Scientist: What stands out in this site is an arginine on a strand, a charged side chain beside a largely greasy surface. It belongs to an mRNA interferase from Gemmatimonadaceae, and a 91-residue helical minibinder is being docked against it. These are the two chains.

Target sequence: MTGKSAGRVPLRGEVWQVELRPARGREQDGQRPAMIVSVDKFNRGASELVIVIPITKVNKQVASHVPVPRGEAGMEFDSYIKVEDIRSVSKERLVRYRGDLTWPRIEAVQRILRVLLDI
Starting binder sequence: DDDEEDEAIESRILGLARDLLAVMEAGSSAEKAFAALVGLATALSELRDSGNDALDRRVRRKIIAEIEALAAESEGSLRERLKFLAEMVRQ

Predicted structure:
Amino acid sequence: MTGKSAGRVPLRGEVWQVELRPARGREQDGQRPAMIVSVDKFNRGASELVIVIPITKVNKQVASHVPVPRGEAGMEFDSYIKVEDIRSVSKERLVRYRGDLTWPRIEAVQRILRVLLDI
Amino acid sequence: DDDEEDEAIESRILGLARDLLAVMEAGSSAEKAFAALVGLATALSELRDSGNDALDRRVRRKIIAEIEALAAESEGSLRERLKFLAEMVRQ
């Protein structure tokens, strides 16, 4: 469990720094903040996976992006949760906890998924 | 050899896309729909990260074409959801 201290369990709605690009060369360059979207029971379970949505500083003004204001969840800049980039990753890729999203951000992400999947 | 690997990767990802489309068409449970979406999106992310840009563009183009074909034959919320999915894949 590289980069983790204290054995913190990821919880839904948290933002973590996550290693998203294994790689060649500079592996640390592939780290991104990402929202934990998998539910707490799944995150505590025996699986080695969590489901995350990466966060970017790039504003593309697309309907699948949820704005996160600077200061929330440890973000240094106005940022955007890229719901289309949702993915499962190994828990081993979770580098460190950054902070918590507020309910309006979490609800906005849930709403996009509900609209897309009719749930 | 490389063409065979690319074709296998493409076939697998198109299969994941078709599974998602079938689930959306059938109105399957929220859990099945979410799992299918995550499966496709994860595979697309892995392809993009591989650096095989030509294959990435080709696969996404084919997925978008299949989504749009189904949307054209669909009505109501399914049509709207498929259009949104195509836009998400285009990103």

Scientist: That arginine is the target's R87. What meets it in the starting design?

Colleague: Helix 2 of the binder does: V38 and T42 lie against R87, and S45 hydrogen-bonds to it. Nearby, binder D49 rests on the target's R21. Further along, helix 2 and helix 4 cover a greasy ridge that includes the target's L116 and L117. Bear in mind that the complexes are computer models and the binding outcomes are predictions drawn from them; nothing here is measured.

Scientist: Then I wonder if you could help me understand the effect of F34I, T42R and S45R together, all on helix 2, on how well the binder recognises the target.

Colleague: Recognition is predicted to suffer badly, so the starting design remains the current lead. There, F34 packs against the target's I51, I86 and L117, T42 touches R87 and hydrogen-bonds to the backbone of S88, and S45 hydrogen-bonds to R87. The mutant has no trustworthy modelled placement, so its new contacts can't be read. My inference is that two added arginines repel the target's R87, though the three swaps can't be separated.

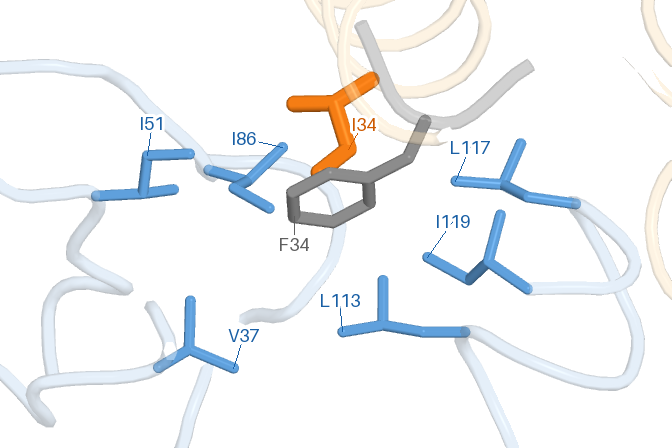
Close-up of the binder's F34I swap, with the old side chain in gray, the new one in orange and target residues including I51, I86 and L117 in blue. In every panel, a dashed line is a polar contact in that particular model; only those that persist from model to model count as bonds in the text.

Scientist: Is binding impaired by E87M alone, on helix 4 of the same lead?

Colleague: Yes, severely impaired, by prediction, and the lead stands. E87 has no lasting contact with the target, while M87 only grazes the target's V62, A63 and S64. A negative charge is gone, but the contacts don't explain so large a fall.

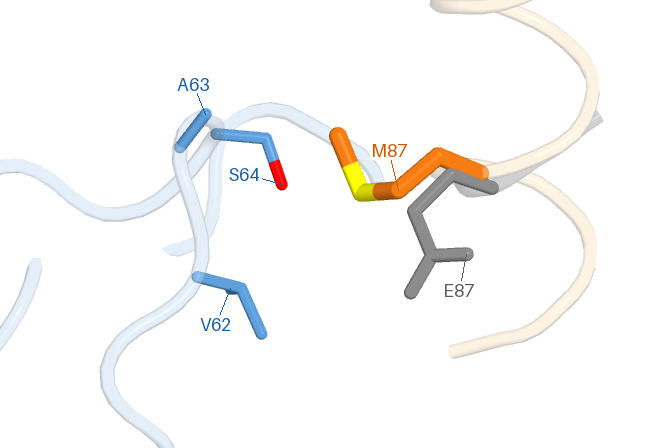
Close-up of the binder's E87M swap near the target's V62, A63 and S64.

Scientist: In which direction does the mutant with L37V, L85K and M88E push binding?

Colleague: Sharply downward in the predictions, so it is set aside. In the lead, L37 packs on the target's L116 and L117, L85 on L116, and M88 on V83, E84 and L116. The model can't settle on a pose for the mutant. Perhaps the charged side chains at 85 and 88 sit poorly against greasy L116, but no single swap can be blamed.

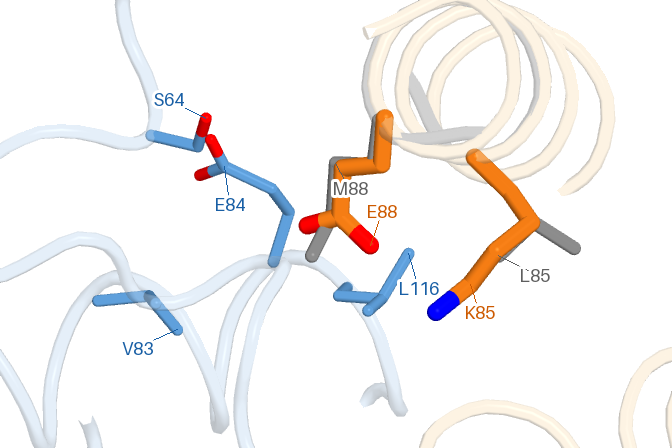
Close-up of the binder's L85K and M88E swaps, laid onto the earlier design's pose, near the target's V83, E84 and L116.

Scientist: Would A41H, S45D and D49W, spread along helix 2, tighten or loosen the grip on the target?

Colleague: Loosen it greatly, the predictions say, and the lead is unchanged. A41 touches the target's I86, S45 hydrogen-bonds to R87, and D49 lies on R21. Again the mutant's modelled position is too uncertain to give new contacts. Losing D49's negative charge beside R21 may contribute, but the other two swaps could matter as much.

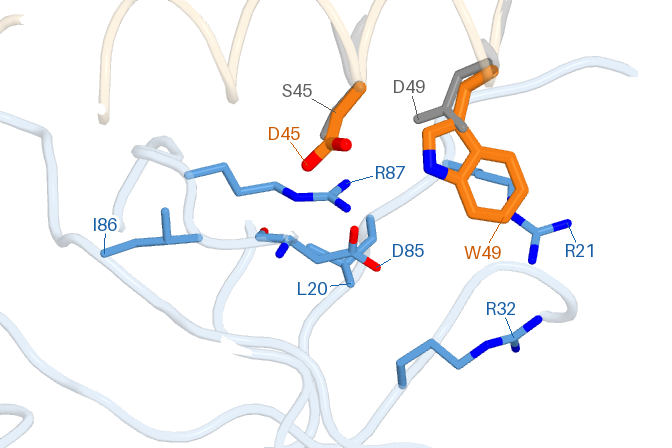
Close-up of the binder's S45D and D49W swaps, laid onto the earlier design's pose, near the target's R21, I86 and R87.

Scientist: Comment on whether A41S, on its own, favours or disfavours binding to the target.

Colleague: It does neither; predicted binding is about the same, and the starting design stays in front. S41 still packs on the target's I86 and adds hydrogen bonds to the backbone of E84 and I86. Serine is small and polar, so it probably fits where alanine did, yet the extra bonds bring no clear predicted gain.

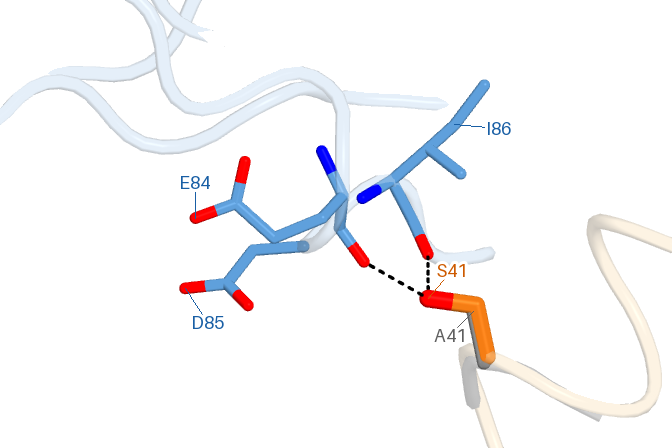
Close-up of the binder's A41S swap near the target's E84, D85 and I86.

Scientist: What's the mutant with A30G, L37H and D49E, again all on helix 2, likely to do to binding?

Colleague: Likely diminish it by a wide margin, as computed, so nothing is carried forward. A30 sits on the target's I119, L37 on L116 and L117, and D49 on R21. No reliable docked arrangement emerges for the mutant. D49E keeps its negative charge, so a likelier problem is polar histidine replacing leucine on a greasy patch, though that remains a guess within a triple mutant.

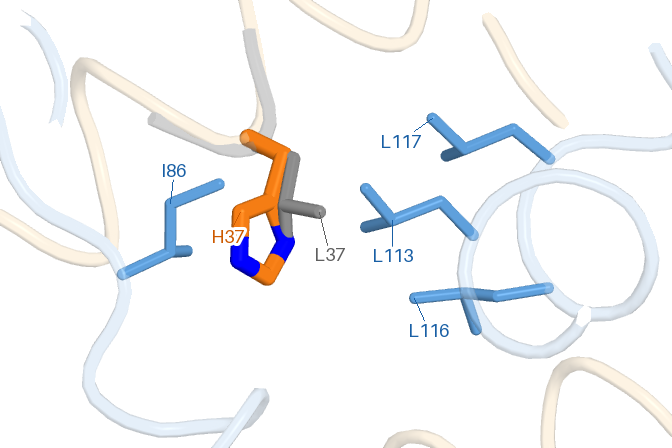
Close-up of the binder's L37H swap, laid onto the earlier design's pose, near the target's I86, L116 and L117.

Scientist: I wonder about A30T by itself: how does it affect recognition of the target?

Colleague: Recognition is expected to suffer, plainly but not drastically, and the lead holds. Both A30 and T30 pack on the target's I119, so the contact list doesn't account for the drop. Threonine's greater size and polarity may suit that spot less well.

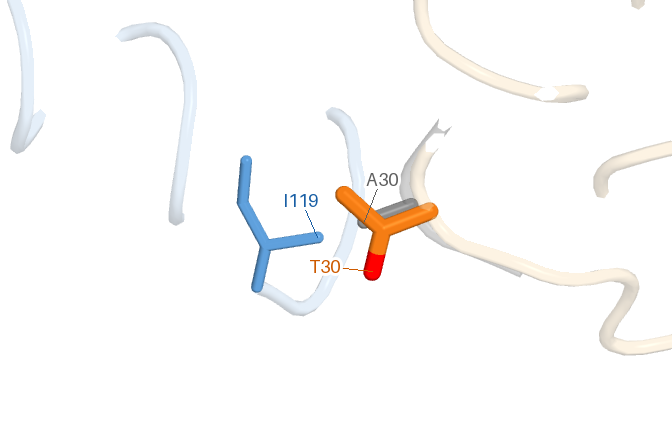
Close-up of the binder's A30T swap beside the target's I119.

Scientist: Is binding impaired by A8R, A41S and R57A together, on helices 1, 2 and 3?

Colleague: Not at all; it's predicted to be enhanced, and this mutant becomes the current lead, carrying all three swaps. S41 keeps its packing on the target's I86 and hydrogen-bonds to the backbone of E84 and I86. Neither position 8 nor position 57 has a steady target contact before or after, and M88 loses its contact with V83. Since A41S alone was about neutral, the gain probably needs at least one of the other swaps, but the contacts don't show how.

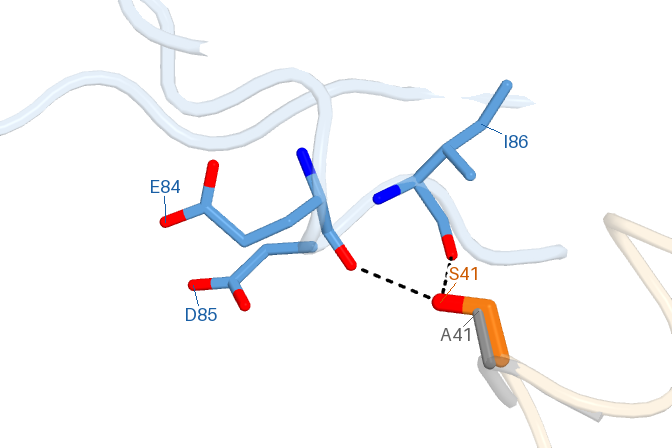
Close-up of the binder's A41S swap near the target's E84, D85 and I86.

Scientist: On that new lead, in which direction do V38P, F84Y and L85F push binding?

Colleague: Steeply downward, by prediction, so the lead keeps its place. In it, V38 packs on the target's I51, I86, R87 and S88, F84 on A63, S64, I112 and L116, and L85 on L116. The mutant yields no dependable pose. Proline fits poorly inside a helix, so V38P may disturb helix 2, but the helix 4 swaps aren't ruled out.

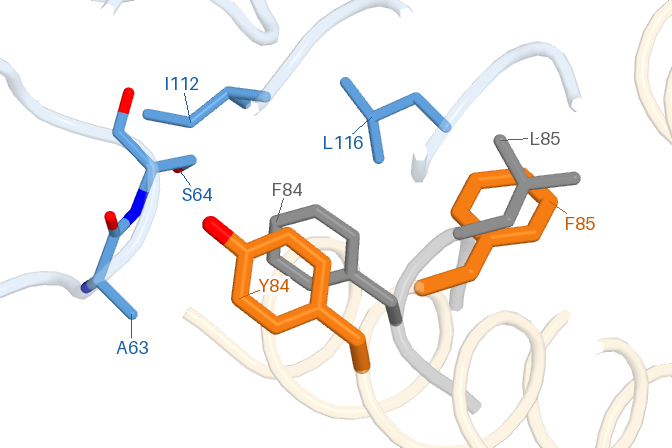
Close-up of the binder's F84Y and L85F swaps near the target's A63, S64, I112 and L116.

Scientist: Would K32E, a single charge reversal on helix 2, tighten or loosen the grip on the target?

Colleague: Tighten it, the models suggest, so E32 joins the lead. Neither K32 nor E32 has a steady contact with the target. The swap turns a positive charge into a negative one, but the contacts offer no reason for the improvement.

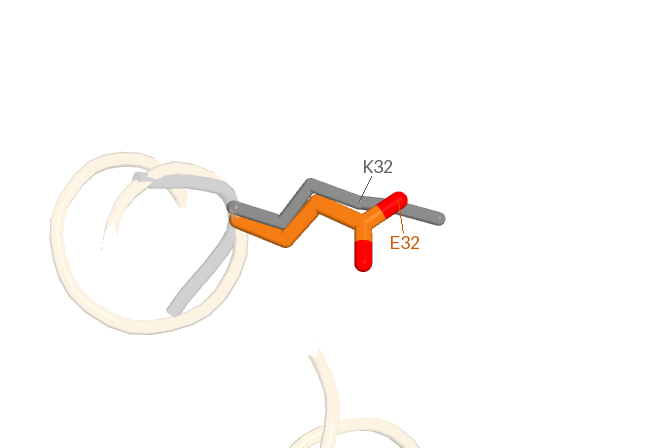
Close-up of the binder's K32E swap, where no target residue is close enough to be drawn.

Scientist: Comment on whether L20M, A30V and D49S, added together, favour or disfavour binding to the target.

Colleague: They strongly disfavour it in the predictions, and the lead is kept. Its D49 forms salt bridges with the target's R21 and R87; S49 merely brushes R24. M20 loses a faint touch on L117, V30 still packs on I119, and L37 lets go of L117. The missing negative charge at 49 is a plausible cause, not an isolated one.

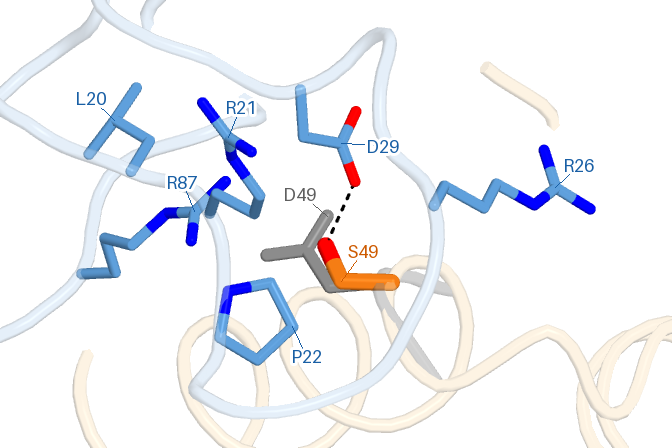
Close-up of the binder's D49S swap, with the target's R21 and R87 among the residues drawn.

Scientist: What's the mutant with L20V, A30S and E46R likely to do to binding?

Colleague: Likely diminish it heavily, as predicted, leaving the lead as it was. V20 loses L20's slight touch on the target's L117, S30 packs on I119 just as A30 does, and R46 makes only a light contact with S88 where E46 had none. Those changes look too small to explain the size of the fall.

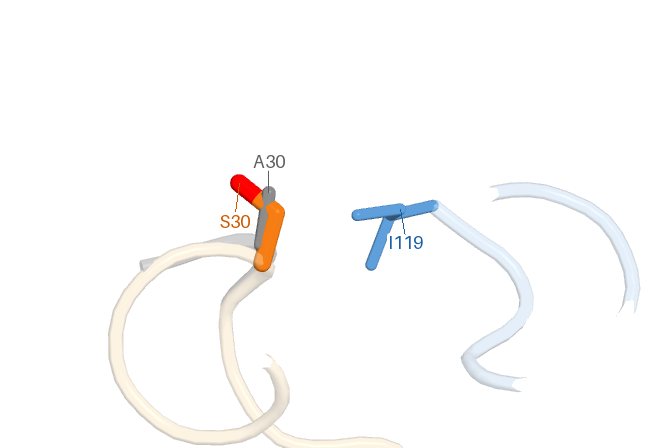
Close-up of the binder's A30S swap beside the target's I119.

Scientist: I wonder if you could help me understand how A30S, T42R and R81K affect recognition of the target.

Colleague: Recognition is predicted to suffer severely, so none of them is kept. In the lead, A30 packs on the target's I119, and T42 touches R87 and hydrogen-bonds to the backbone of S88. On helix 4, R81 hydrogen-bonds to the backbone of L116 and packs on L116 and D118. The mutant's pose is too doubtful to interpret. An arginine at 42 again puts positive charge near R87, which may hurt, but the blame is shared.

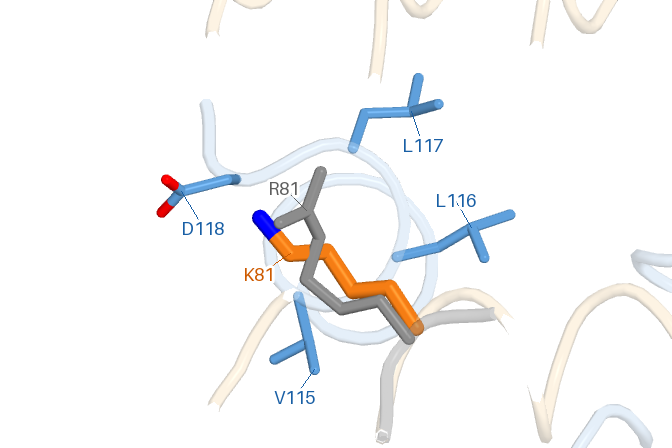
Close-up of the binder's R81K swap, laid onto the earlier design's pose, near the target's L116 and D118.

Scientist: Is binding impaired by V38R, M88E and Q91M?

Colleague: Yes, very much impaired, according to the predictions, and the lead survives. V38 packs on the target's I51, I86 and R87, M88 on E84 and L116, and Q91, in the closing loop, on V62 and E84. Once more the model fails to place the mutant convincingly. Like charges may repel, with R38 near R87 and E88 near E84, though the swaps aren't tested apart.

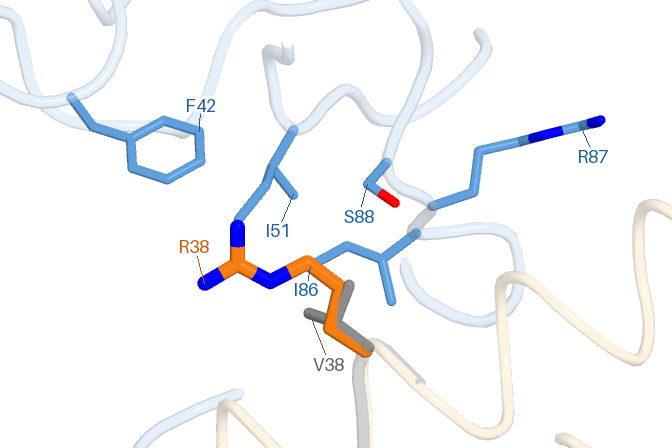
Close-up of the binder's V38R swap, laid onto the earlier design's pose, near the target's I51, I86 and R87.

Scientist: In which direction does the mutant with F34M, I63V and E87M push binding?

Colleague: Upward, by prediction, and all three swaps enter the lead. M34 packs on the target's L113 and L117, where F34 met I51, I86 and L117. V63, on helix 3, has no steady contact, just like I63. M87 lightly touches A63 and S64, V38 gains S88, and F84 loses L116. Methionine is greasy like phenylalanine, so it may suit that pocket, but the gain belongs to the set. E87M alone was predicted to be very harmful in the starting design, so its effect seems to depend on the surrounding sequence.

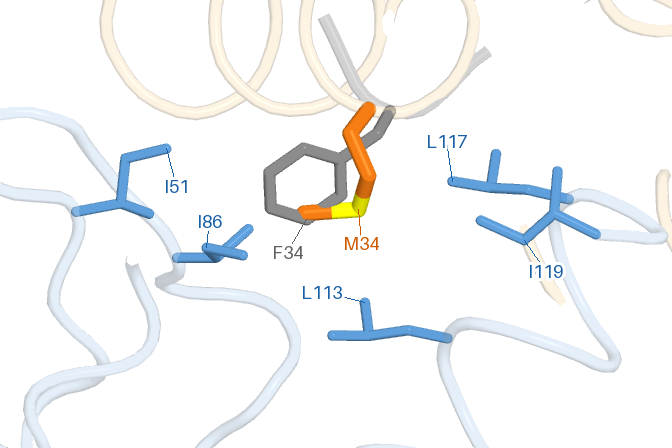
Close-up of the binder's F34M swap, with the target's I51, I86, L113 and L117 among the residues drawn.

Scientist: Would R81Q, made alone on this lead, tighten or loosen the grip on the target?

Colleague: Loosen it dramatically, in the predictions, so R81 stays. R81 hydrogen-bonds to the backbone of the target's L116 and packs on L116 and D118; Q81 keeps only the packing on L116. F84 picks up L116, but L37 loses I86 and V38 loses S88. Glutamine lacks arginine's positive charge, which probably matters beside the negative D118.

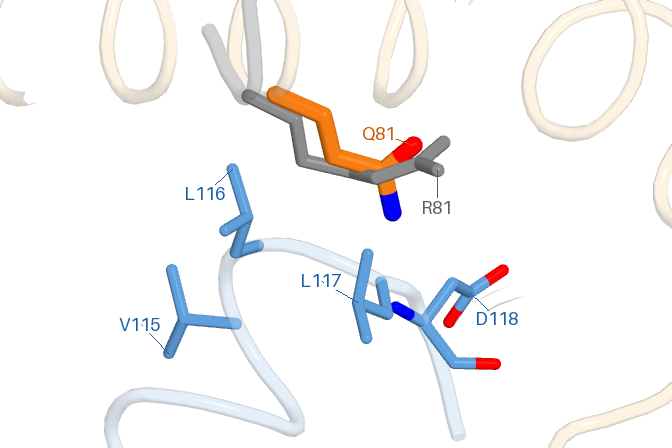
Close-up of the binder's R81Q swap near the target's L116 and D118.

Scientist: Comment on whether M34L, S45A and F84I favour or disfavour binding to the target.

Colleague: They disfavour it strongly, by prediction, and the lead is retained. L34 keeps the target's L117 but loses L113, while A45 still packs on R87. I84 touches L116 instead of A63, S64 and I112. Elsewhere, S41 loses its hydrogen bonds to the backbone of E84 and I86, and D49 no longer packs on R21. Isoleucine is smaller than phenylalanine and not aromatic, so it may fill its patch less well, but the triple mutant can't prove that.

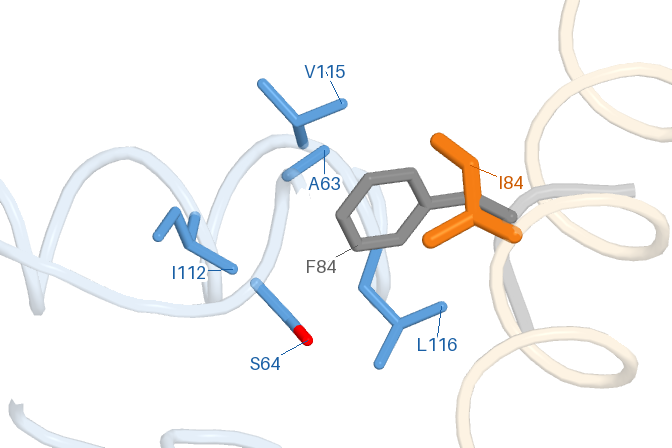
Close-up of the binder's F84I swap near the target's A63, S64, I112 and L116.

Scientist: So which design finishes best, and what does it carry?

Colleague: The lead from the F34M, I63V and E87M mutant. Relative to the start it carries A8R, K32E, F34M, A41S, R57A, I63V and E87M, and it is predicted to bind far better, with a confidently modelled interface.

Final binder sequence: DDDEEDERIESRILGLARDLLAVMEAGSSAEEAMAALVGLSTALSELRDSGNDALDARVRRKVIAEIEALAAESEGSLRERLKFLAMMVRQ

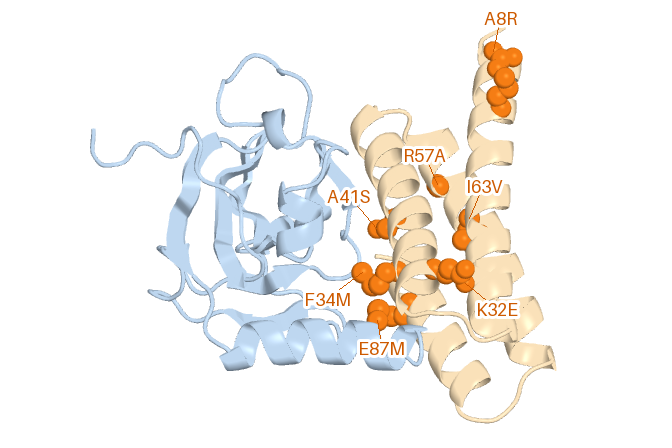
The whole final complex, with the target in pale blue, the binder in pale orange and the side chains that differ from the start as orange spheres.

Scientist: What does this target want from a binder, then?

Colleague: The predictions favor a greasy helix 2 face, with M34, L37 and V38 covering the target's I51, I86, L113, L116 and L117. Small residues suit positions 30 and 41: A30T alone is predicted to weaken binding, while serine at 41 is tolerated. Around the target's R87 and R21, they favor keeping T42, S45 and the negative D49. Every mutant altering 42, 45 or 49 falls far behind, even the one with D49E, though always alongside other swaps.

On helix 4, R81 has the clearest support, since R81Q alone costs so much. F84, L85 and M88 supply the greasy cover there, and Q91 adds contact at the end; their replacements fail only in mixed mutants, so each one's share is uncertain. What to avoid, as far as the predictions go, is extra positive charge facing R87, negative charge facing E84, and polar or charged side chains against the leucine ridge. Finally, K32E helps without touching the target, and E87M changes character with its background, so contacts alone don't tell the whole story.